The target is a DinB family protein from a bacterium of the FCB group, and the sequence used may represent a single domain. The site spans several helices and neighbouring loops, with a mixture of aromatic, aliphatic and charged side chains.

Target sequence: MNDQSRIRELLLEQLTGRNAHVDFQKAVENLSMSDLGKKPEHFPHTIWELIEHIRIAQHDIVAFSKDPDYESPNWPEGYWPESDKPDSMDEWQDSLEAIEKDHKEMEKLVKDKANDLLIPLKHGDGQTLFREAMLIVDHNAYHIGQIVQMRRVMDIW

Starting nanobody (VHH): QLQLVESGGGLVQAGGSMRLSCAASGSIYLYRVGWHRQAPGKQRELVAAIYYGKTNYDDSVKGRFTISRDNTKNTVYLQMNSLKVEDTAVYYCARYIPFEPEIAYWGQGTQVTVSS

Predicted structure:
């Protein structure tokens, strides 16, 4: 507990995008309805599918961290959307807002000094808040990288 | 990098039981891990997976097979009861890419043969 203030600070820097990578907002800006539903040759997913995958996985992490009664989606199909594109640009914006909301929620959990970062969660199987936050950073960075490369191939970066 | 080594396979009579083990060279408790099998002439198929105590089973093995893990030993188990001839296959241990169905690491496989 004594040394967690520096760990908490560094973890928050990773979560808030003050690191060496293109951040989420930059990766998803200026995309049209047609861009969101395209699947370039040799890519298995559309940008919409990757964003929904990020939203679902991040929500799973945040909800699990907060609620001992939370039930994860069925794996693997529940971690992906049913459609390869949004129904509307409103649905796209709703997805981005949900991602931001859950991301801010994890930041709040990490900022709260009453939360021990390194003691396993009582309702988990060894997970710590530190591990859950790092998983958000790791998973989002992986798929943001995919989105940026898709945009380069599609000549919209 | 991460190595997965299966053991415990062999010959067993129909109706019998067998326990497979998968030893990992590194920590696996943070990841979804599971078992796949490949019967002669067929493609690999998911048998069971476990992630933080949540388990998934193929319908053909529900009630007969149990996946579990020991995080202190970096080991995953498949307890197979009431074995049938159709359970004959090479059984593979697998660790998944986070939140995806794709496999990051496969084991070498262990043969299970169920005789009538």
């Amino acid at each position: 507990m004594n040394d967690q203030s520096r760990i908490r600070e560094l973890l928050l820097e990773q979560l808030t995008g003050r690191n060496a990578h293109v951040d989420f907002q930059k990766a998803v800006e200026n995309l049209s309805m047609s861009d969101l539903g395209k699947k370039p040759e040799h890519f298995p997913h559309t940008i919409w599918e990757l964003i929904e995958h990020i939203r679902i996985a991040q929500h799973d992490i945040v909800a699990f961290s907060k609620d001992p009664d939370y039930e994860s989606p069925n794996w693997p199909e529940g971690y992906w959307p049913e459609s390869d594109k949004p129904d509307s640009m409103d649905e796209w914006q709703d997805s981005l807002e949900a991602i931001e909301k859950d991301h801010k929620e994890m930041e709040k959990l990490v900022k709260d000094k009453a939360n021990d970062l390194l003691i396993p969660l009582k309702h988990g199987d060894g997970q710590t808040l530190f591990r859950e936050a790092m998983l958000i950073v790791d998973h989002n960075a992986y798929h943001i990288g995919q989105i940026v490369q898709m945009r380069r191939v599609m000549d919209i970066w | 990098q991460l190595q997965l080594v299966e053991s415990g396979g062999g010959l067993v009579q129909a109706g019998g039981s067998m326990r497979l083990s998968c030893a990992a060279s590194g920590s696996i408790y943070l990841y979804r891990v599971g078992w796949h099998r490949q019967a002669p002439g067929k493609q690999r198929e998911l048998v069971a997976a476990i992630y933080y105590g949540k388990t998934n089973y193929d319908d053909s093995v529900k009630g007969r097979f149990t996946i579990s893990r020991d995080n202190t030993k970096n080991t995953v188990y498949l307890q197979m009861n009431s074995l049938k001839v159709e359970d004959t296959a090479v059984y593979y241990c697998a660790r998944y890419i986070p939140f995806e169905p794709e496999i990051a690491y496969w084991g070498q496989g262990t043969q299970v043969t169920v005789s009538s």

Residues are numbered sequentially along each chain, not by an antibody scheme. All structures and outcomes below are computational predictions, and none has been tested experimentally. Each trial mutates the current lead, initially the starting nanobody, and is compared with it.

## Trial 1: Y29R/N56W

Binder Y29 in CDR1 grazes target D125 and G126, and binder N56 in CDR2 grazes target W75. With Y29R/N56W, predicted binding is essentially unchanged, and the current lead stays. Both new side chains remain just as peripheral, which may explain the indifference.

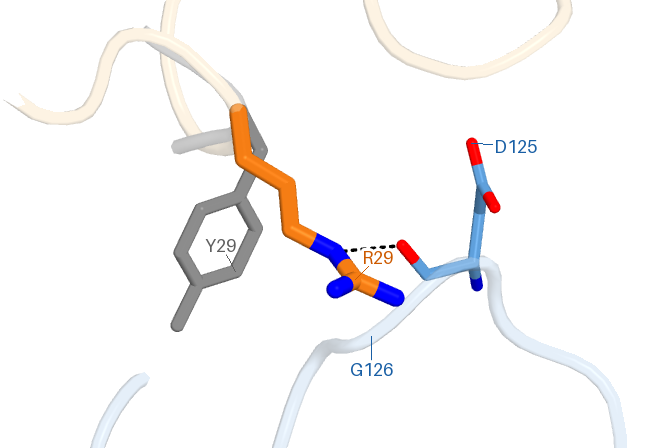
Y29R beside target D125 and G126, with the old side chain in gray, the new one in orange and target residues in blue. Dashes in these pictures mark polar contacts in a single prediction; the text goes by what most predictions agree on, which may be fewer bonds.

## Trial 2: F99L

F99, in the binder's CDR3, sits in a pocket formed by target A57, I61, Y79, L135 and H139. F99L is predicted to bind more tightly and becomes the current lead. Leucine retains these contacts except I61, and its backbone hydrogen-bonds to target H53. The smaller hydrophobic side chain may let the loop settle more favorably.

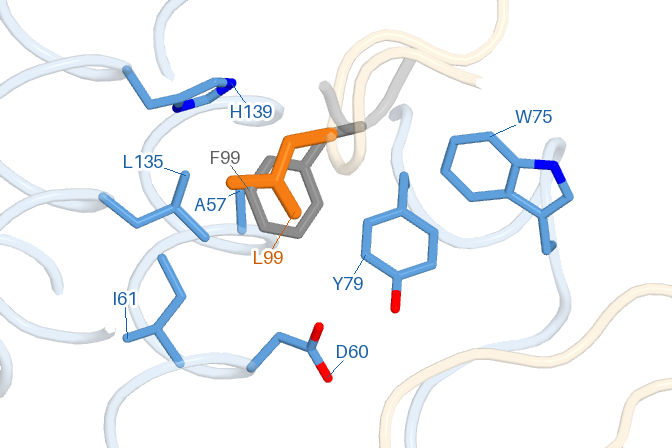
F99L among target A57, I61, Y79, L135 and H139.

## Trial 3: Y52H/P101T

In the current lead, CDR2 residue Y52 touches target F64 and Q127 and hydrogen-bonds to target E132, while CDR3 residue P101 rests against target W75 and P76. Y52H/P101T is predicted to be harmless but offers no gain and is not kept. Histidine retains only the F64 contact, whereas threonine preserves both of proline's. The tyrosine hydrogen bond therefore seems dispensable, unless the two mutations offset each other.

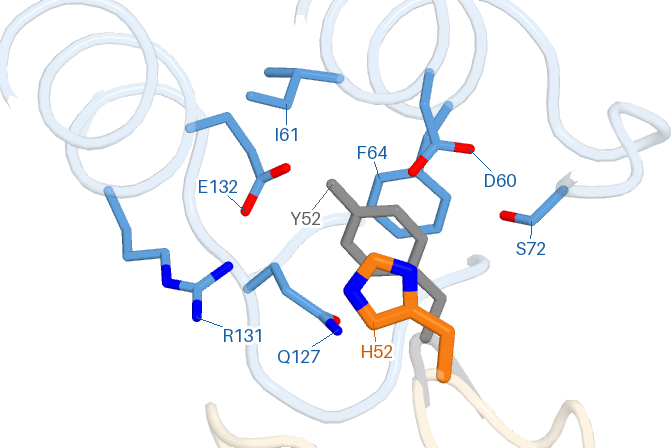
Y52H near target F64, Q127 and E132.

## Trial 4: R32K

Binder R32 in CDR1 lies against target W75 and hydrogen-bonds to target Y79. R32K greatly reduces predicted binding and is discarded. The complex cannot be modelled reliably, so no contacts are available to explain the loss. Positive charge alone apparently does not substitute for arginine here.

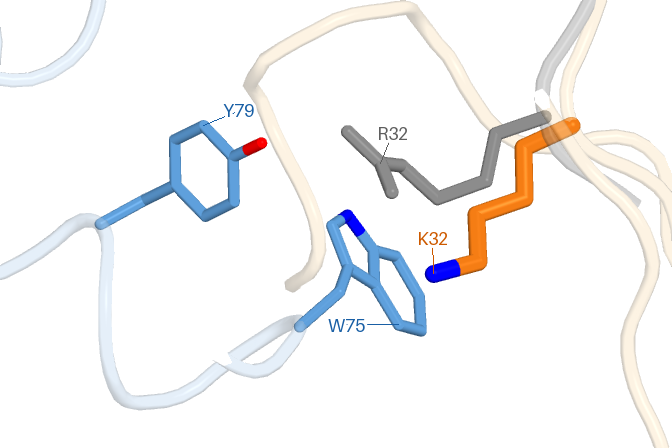
R32K with target W75 and Y79.

## Trial 5: Y51S/N56H

In the current lead's CDR2, Y51 hydrogen-bonds to target R131, and N56 to target N74 and the W75 backbone. Y51S/N56H is predicted to bind far more weakly and is dropped. No dependable binding orientation emerges. Disrupted hydrogen bonds could contribute, but the effects of the two mutations cannot be separated.

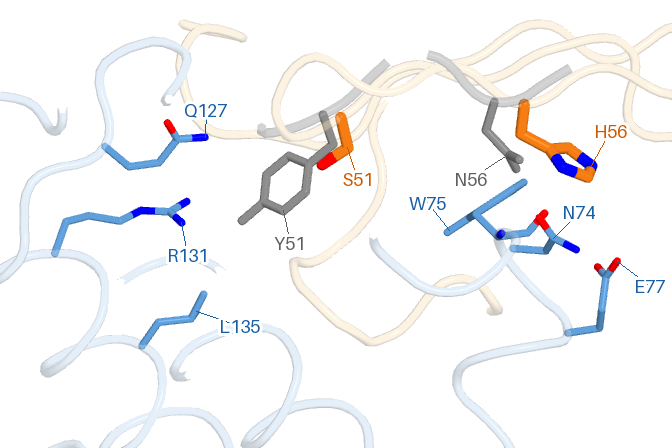
Y51S and N56H with target N74, W75 and R131.

## Trial 6: L30D/Y51G

Binder L30 in CDR1 contacts target G126, Q127 and R131, and both its backbone and binder Y51 hydrogen-bond to that arginine. Predicted binding is reduced by L30D/Y51G, so the current lead stands. Aspartate forms a salt bridge with target R131 but gives up G126 and Q127, and glycine makes no lasting contact. The new charge pair seemingly fails to repay the lost interactions, although either mutation could be responsible.

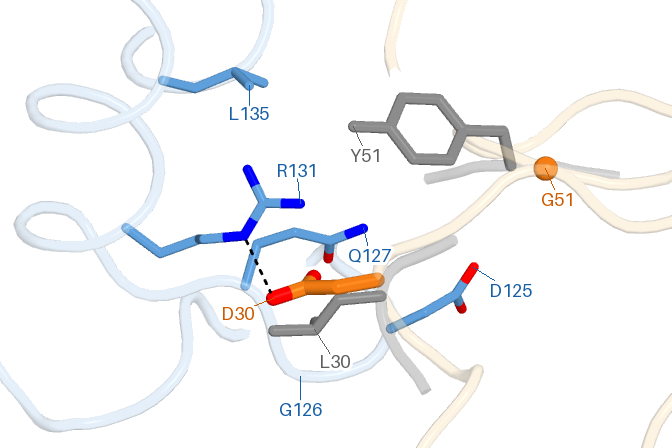
L30D and Y51G near target G126, Q127 and R131.

## Trial 7: Y29I

In the current lead, Y29 leans on target G126 and hydrogen-bonds to its backbone. Y29I is predicted to be harmful and is not retained. Isoleucine only brushes target D125, and other binder residues lose contacts with target A57, F64 and W75. A branched, nonpolar side chain may be poorly suited to this polar loop.

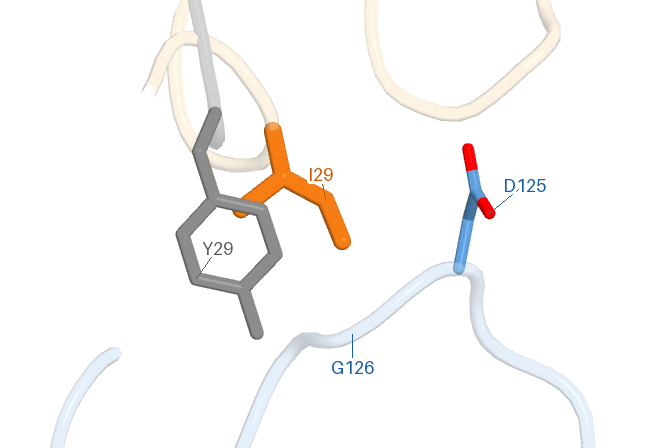
Y29I beside target D125 and G126.

## Trial 8: L30Y/L99R

Binder L30 lies along target G126, Q127 and R131, while binder L99 occupies the pocket of target A57, Y79, L135 and H139. L30Y/L99R sharply reduces predicted binding and is rejected. The nanobody can no longer be placed with confidence. Burying a charge in a largely hydrophobic pocket is a plausible cause, though the bulkier tyrosine may also interfere.

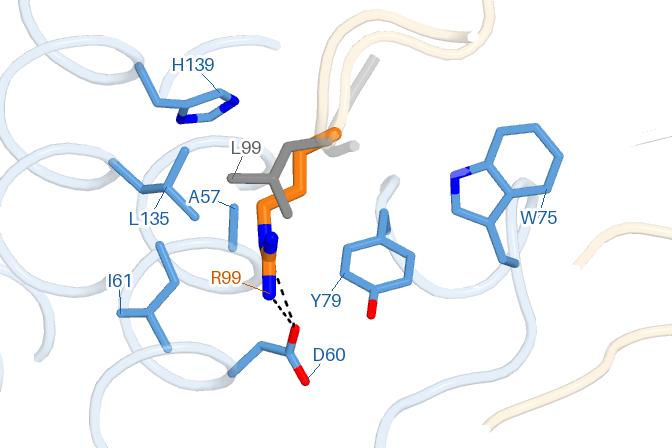
L99R with target A57, Y79, L135 and H139.

## Trial 9: Y52R

Binder Y52 contacts target F64, Q127 and E132, with a hydrogen bond to the last. Predicted binding is improved by Y52R, which joins F99L in the current lead. Arginine keeps the F64 and Q127 contacts, forms salt bridges with target D60 and E132, and hydrogen-bonds to target S72. The gain probably comes from a long, cationic side chain reaching both carboxylates.

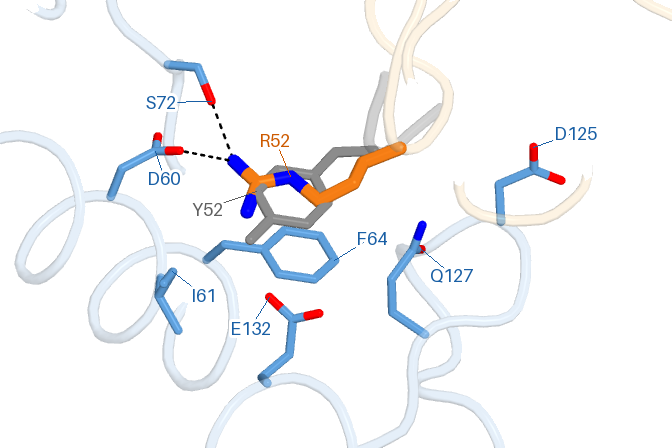
Y52R among target D60, F64, S72, Q127 and E132.

## Trial 10: Y29S/L99Y

Binder Y29 hydrogen-bonds to the backbone of target G126, and binder L99 now touches target A57, Y79 and H139. Y29S/L99Y is predicted to bind more tightly, and both mutations are carried forward. Serine hydrogen-bonds to the backbone of target D125. Tyrosine extends the pocket contacts to target D60, I61 and L135, hydrogen-bonding to D60 and, through its backbone, to target H53. Its hydroxyl may offer something the original phenylalanine lacks, but neither mutation can be credited alone.

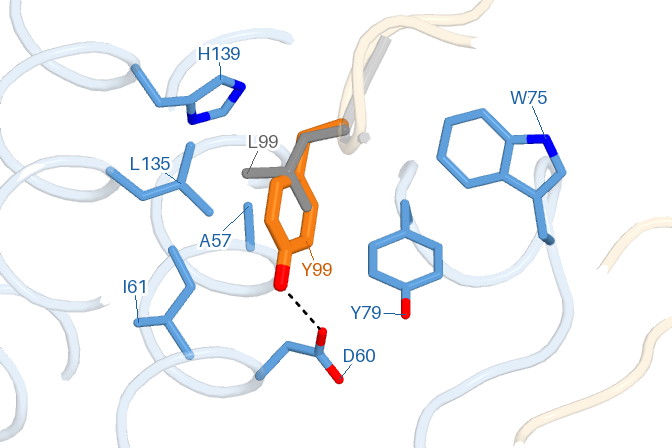
L99Y among target A57, D60, I61, Y79, L135 and H139.

## Trial 11: R32P

At this stage binder R32 contacts only target W75. R32P is predicted to be helpful and enters the current lead. Proline stays against W75, while binder A49 and Y51 gain contact with the same tryptophan, and Y51 also meets target Y79. A compact, rigid residue may let its neighbours close around the indole ring, as a flexible, charged lysine might not.

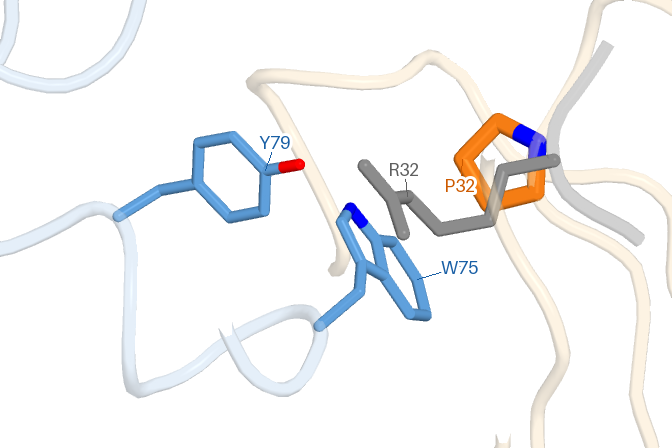
R32P with target W75 and Y79.

## Trial 12: R52E/N56T

Binder R52 pairs with target D60 and E132, while binder N56 touches target N74 and hydrogen-bonds to target E77 and the W75 backbone. R52E/N56T is predicted to bind more weakly and is set aside. Glutamate places a negative charge near D60 and E132, and threonine keeps the backbone bond but loses the one to E77. Repulsion is the likely main cost, although this trial does not isolate it.

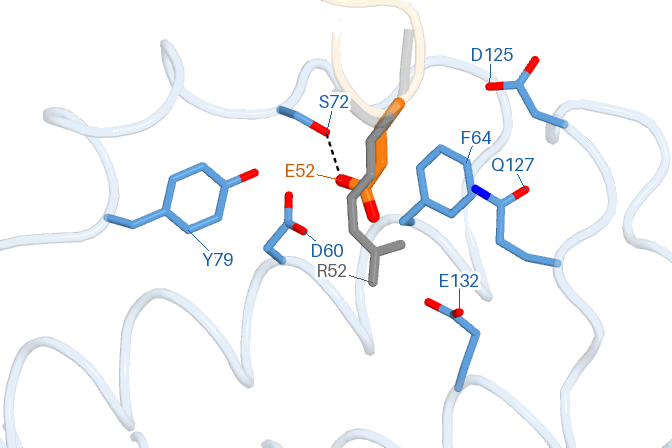
R52E near target D60, F64, S72 and E132.

## Trial 13: Y51N

Binder Y51 rests on target W75 and Y79. Y51N leaves predicted binding about the same, and the current lead keeps its tyrosine. Asparagine still touches W75 and now hydrogen-bonds to Y79, while the binder's CDR3 gains some contacts and loses others. A polar interaction apparently can stand in for part of the aromatic packing.

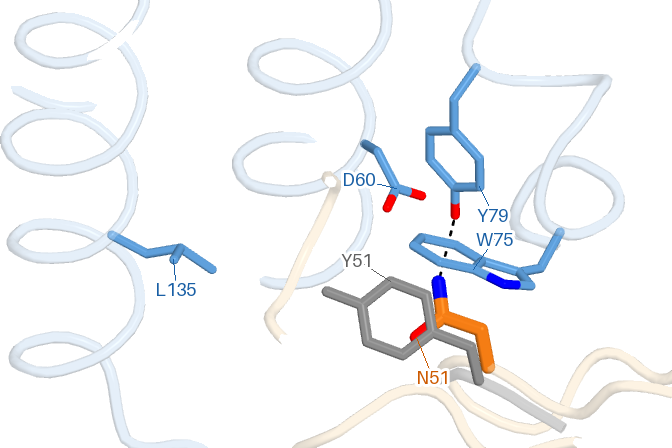
Y51N beside target W75 and Y79.

## Trial 14: K54L

K54, in the binder's CDR2, runs along target E71 and S72 and hydrogen-bonds to target N74. Predicted binding is reduced with K54L, which is not adopted. Leucine touches only E71, and binder N71 loses its hydrogen bond to target D125. The polar, acidic loop around E71 probably favors lysine's charge and hydrogen bonding.

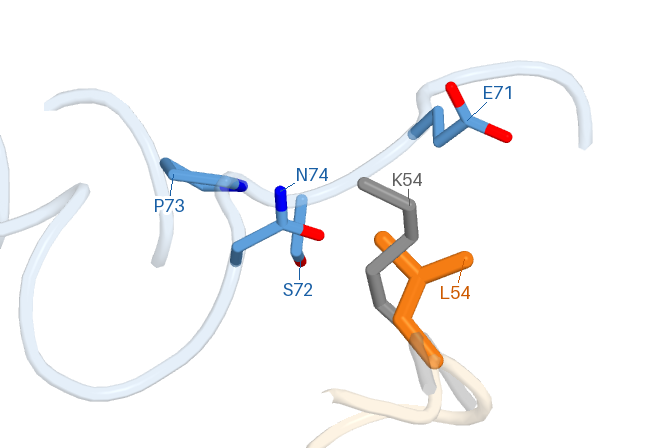
K54L along target E71, S72, P73 and N74.

## Trial 15: R52I

Besides bridging target D60 and E132, binder R52 contacts target F64 and S72. R52I is predicted to be harmful, so arginine remains. Isoleucine keeps only the F64 contact. This single mutation supports the inference that the salt bridges supply something hydrophobic contact alone does not.

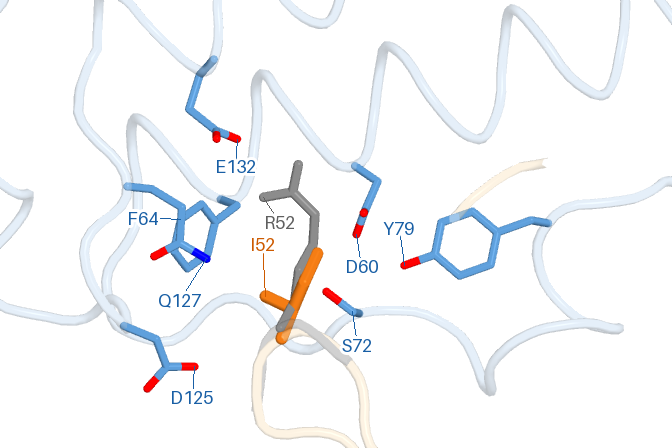
R52I near target D60, F64, S72 and E132.

## Trial 16: G53Y

Binder G53 in CDR2 makes only marginal contact with target D125. With G53Y, predicted binding is effectively unchanged, and the mutation is not kept. Tyrosine reaches target F64, G124 and D125 and hydrogen-bonds to the G124 backbone. The contacts do not explain why these additions bring no benefit.

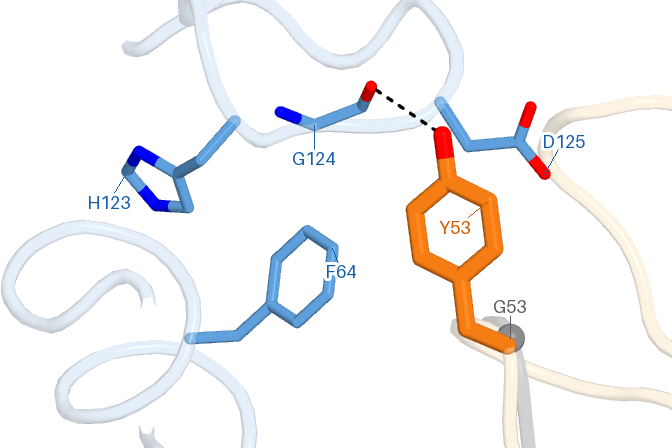
G53Y near target F64, G124 and D125.

## Final design and target preferences

The best design carries Y29S/R32P/Y52R/F99Y relative to the start. It is predicted to bind far more tightly than the starting nanobody, with a confidently modelled interface.

Final sequence: QLQLVESGGGLVQAGGSMRLSCAASGSISLYPVGWHRQAPGKQRELVAAIYRGKTNYDDSVKGRFTISRDNTKNTVYLQMNSLKVEDTAVYYCARYIPYEPEIAYWGQGTQVTVSS

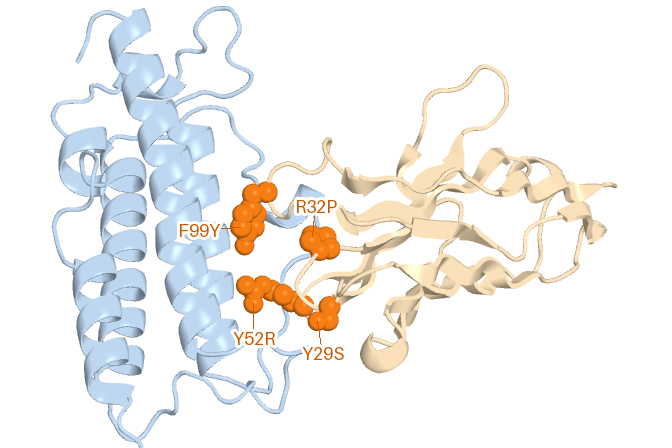
The final complex, with the target in pale blue, the binder in pale orange and side chains that differ from the start as orange spheres.

The predictions favor arginine at binder position 52, between target D60 and E132, and an uncharged, largely hydrophobic residue at position 99, in the pocket of target A57, Y79 and H139. Leucine and tyrosine both serve there, although the tyrosine's hydrogen bond to D60 is absent from the final model. Target W75 is best surrounded by a compact proline at binder position 32, together with binder A49, Y51, Y96 and P101, and position 51 also accepts asparagine. Along the target's loops, the favored binder residues are a polar side chain such as serine at 29, leucine at 30 and lysine at 54.

The predictions disfavor lysine at binder position 32, isoleucine at 29 or 52, and leucine at 54. On the less certain evidence of paired mutations, they also argue against glutamate at 52, arginine at 99, aspartate or tyrosine at 30, histidine at 56 and very small residues at 51.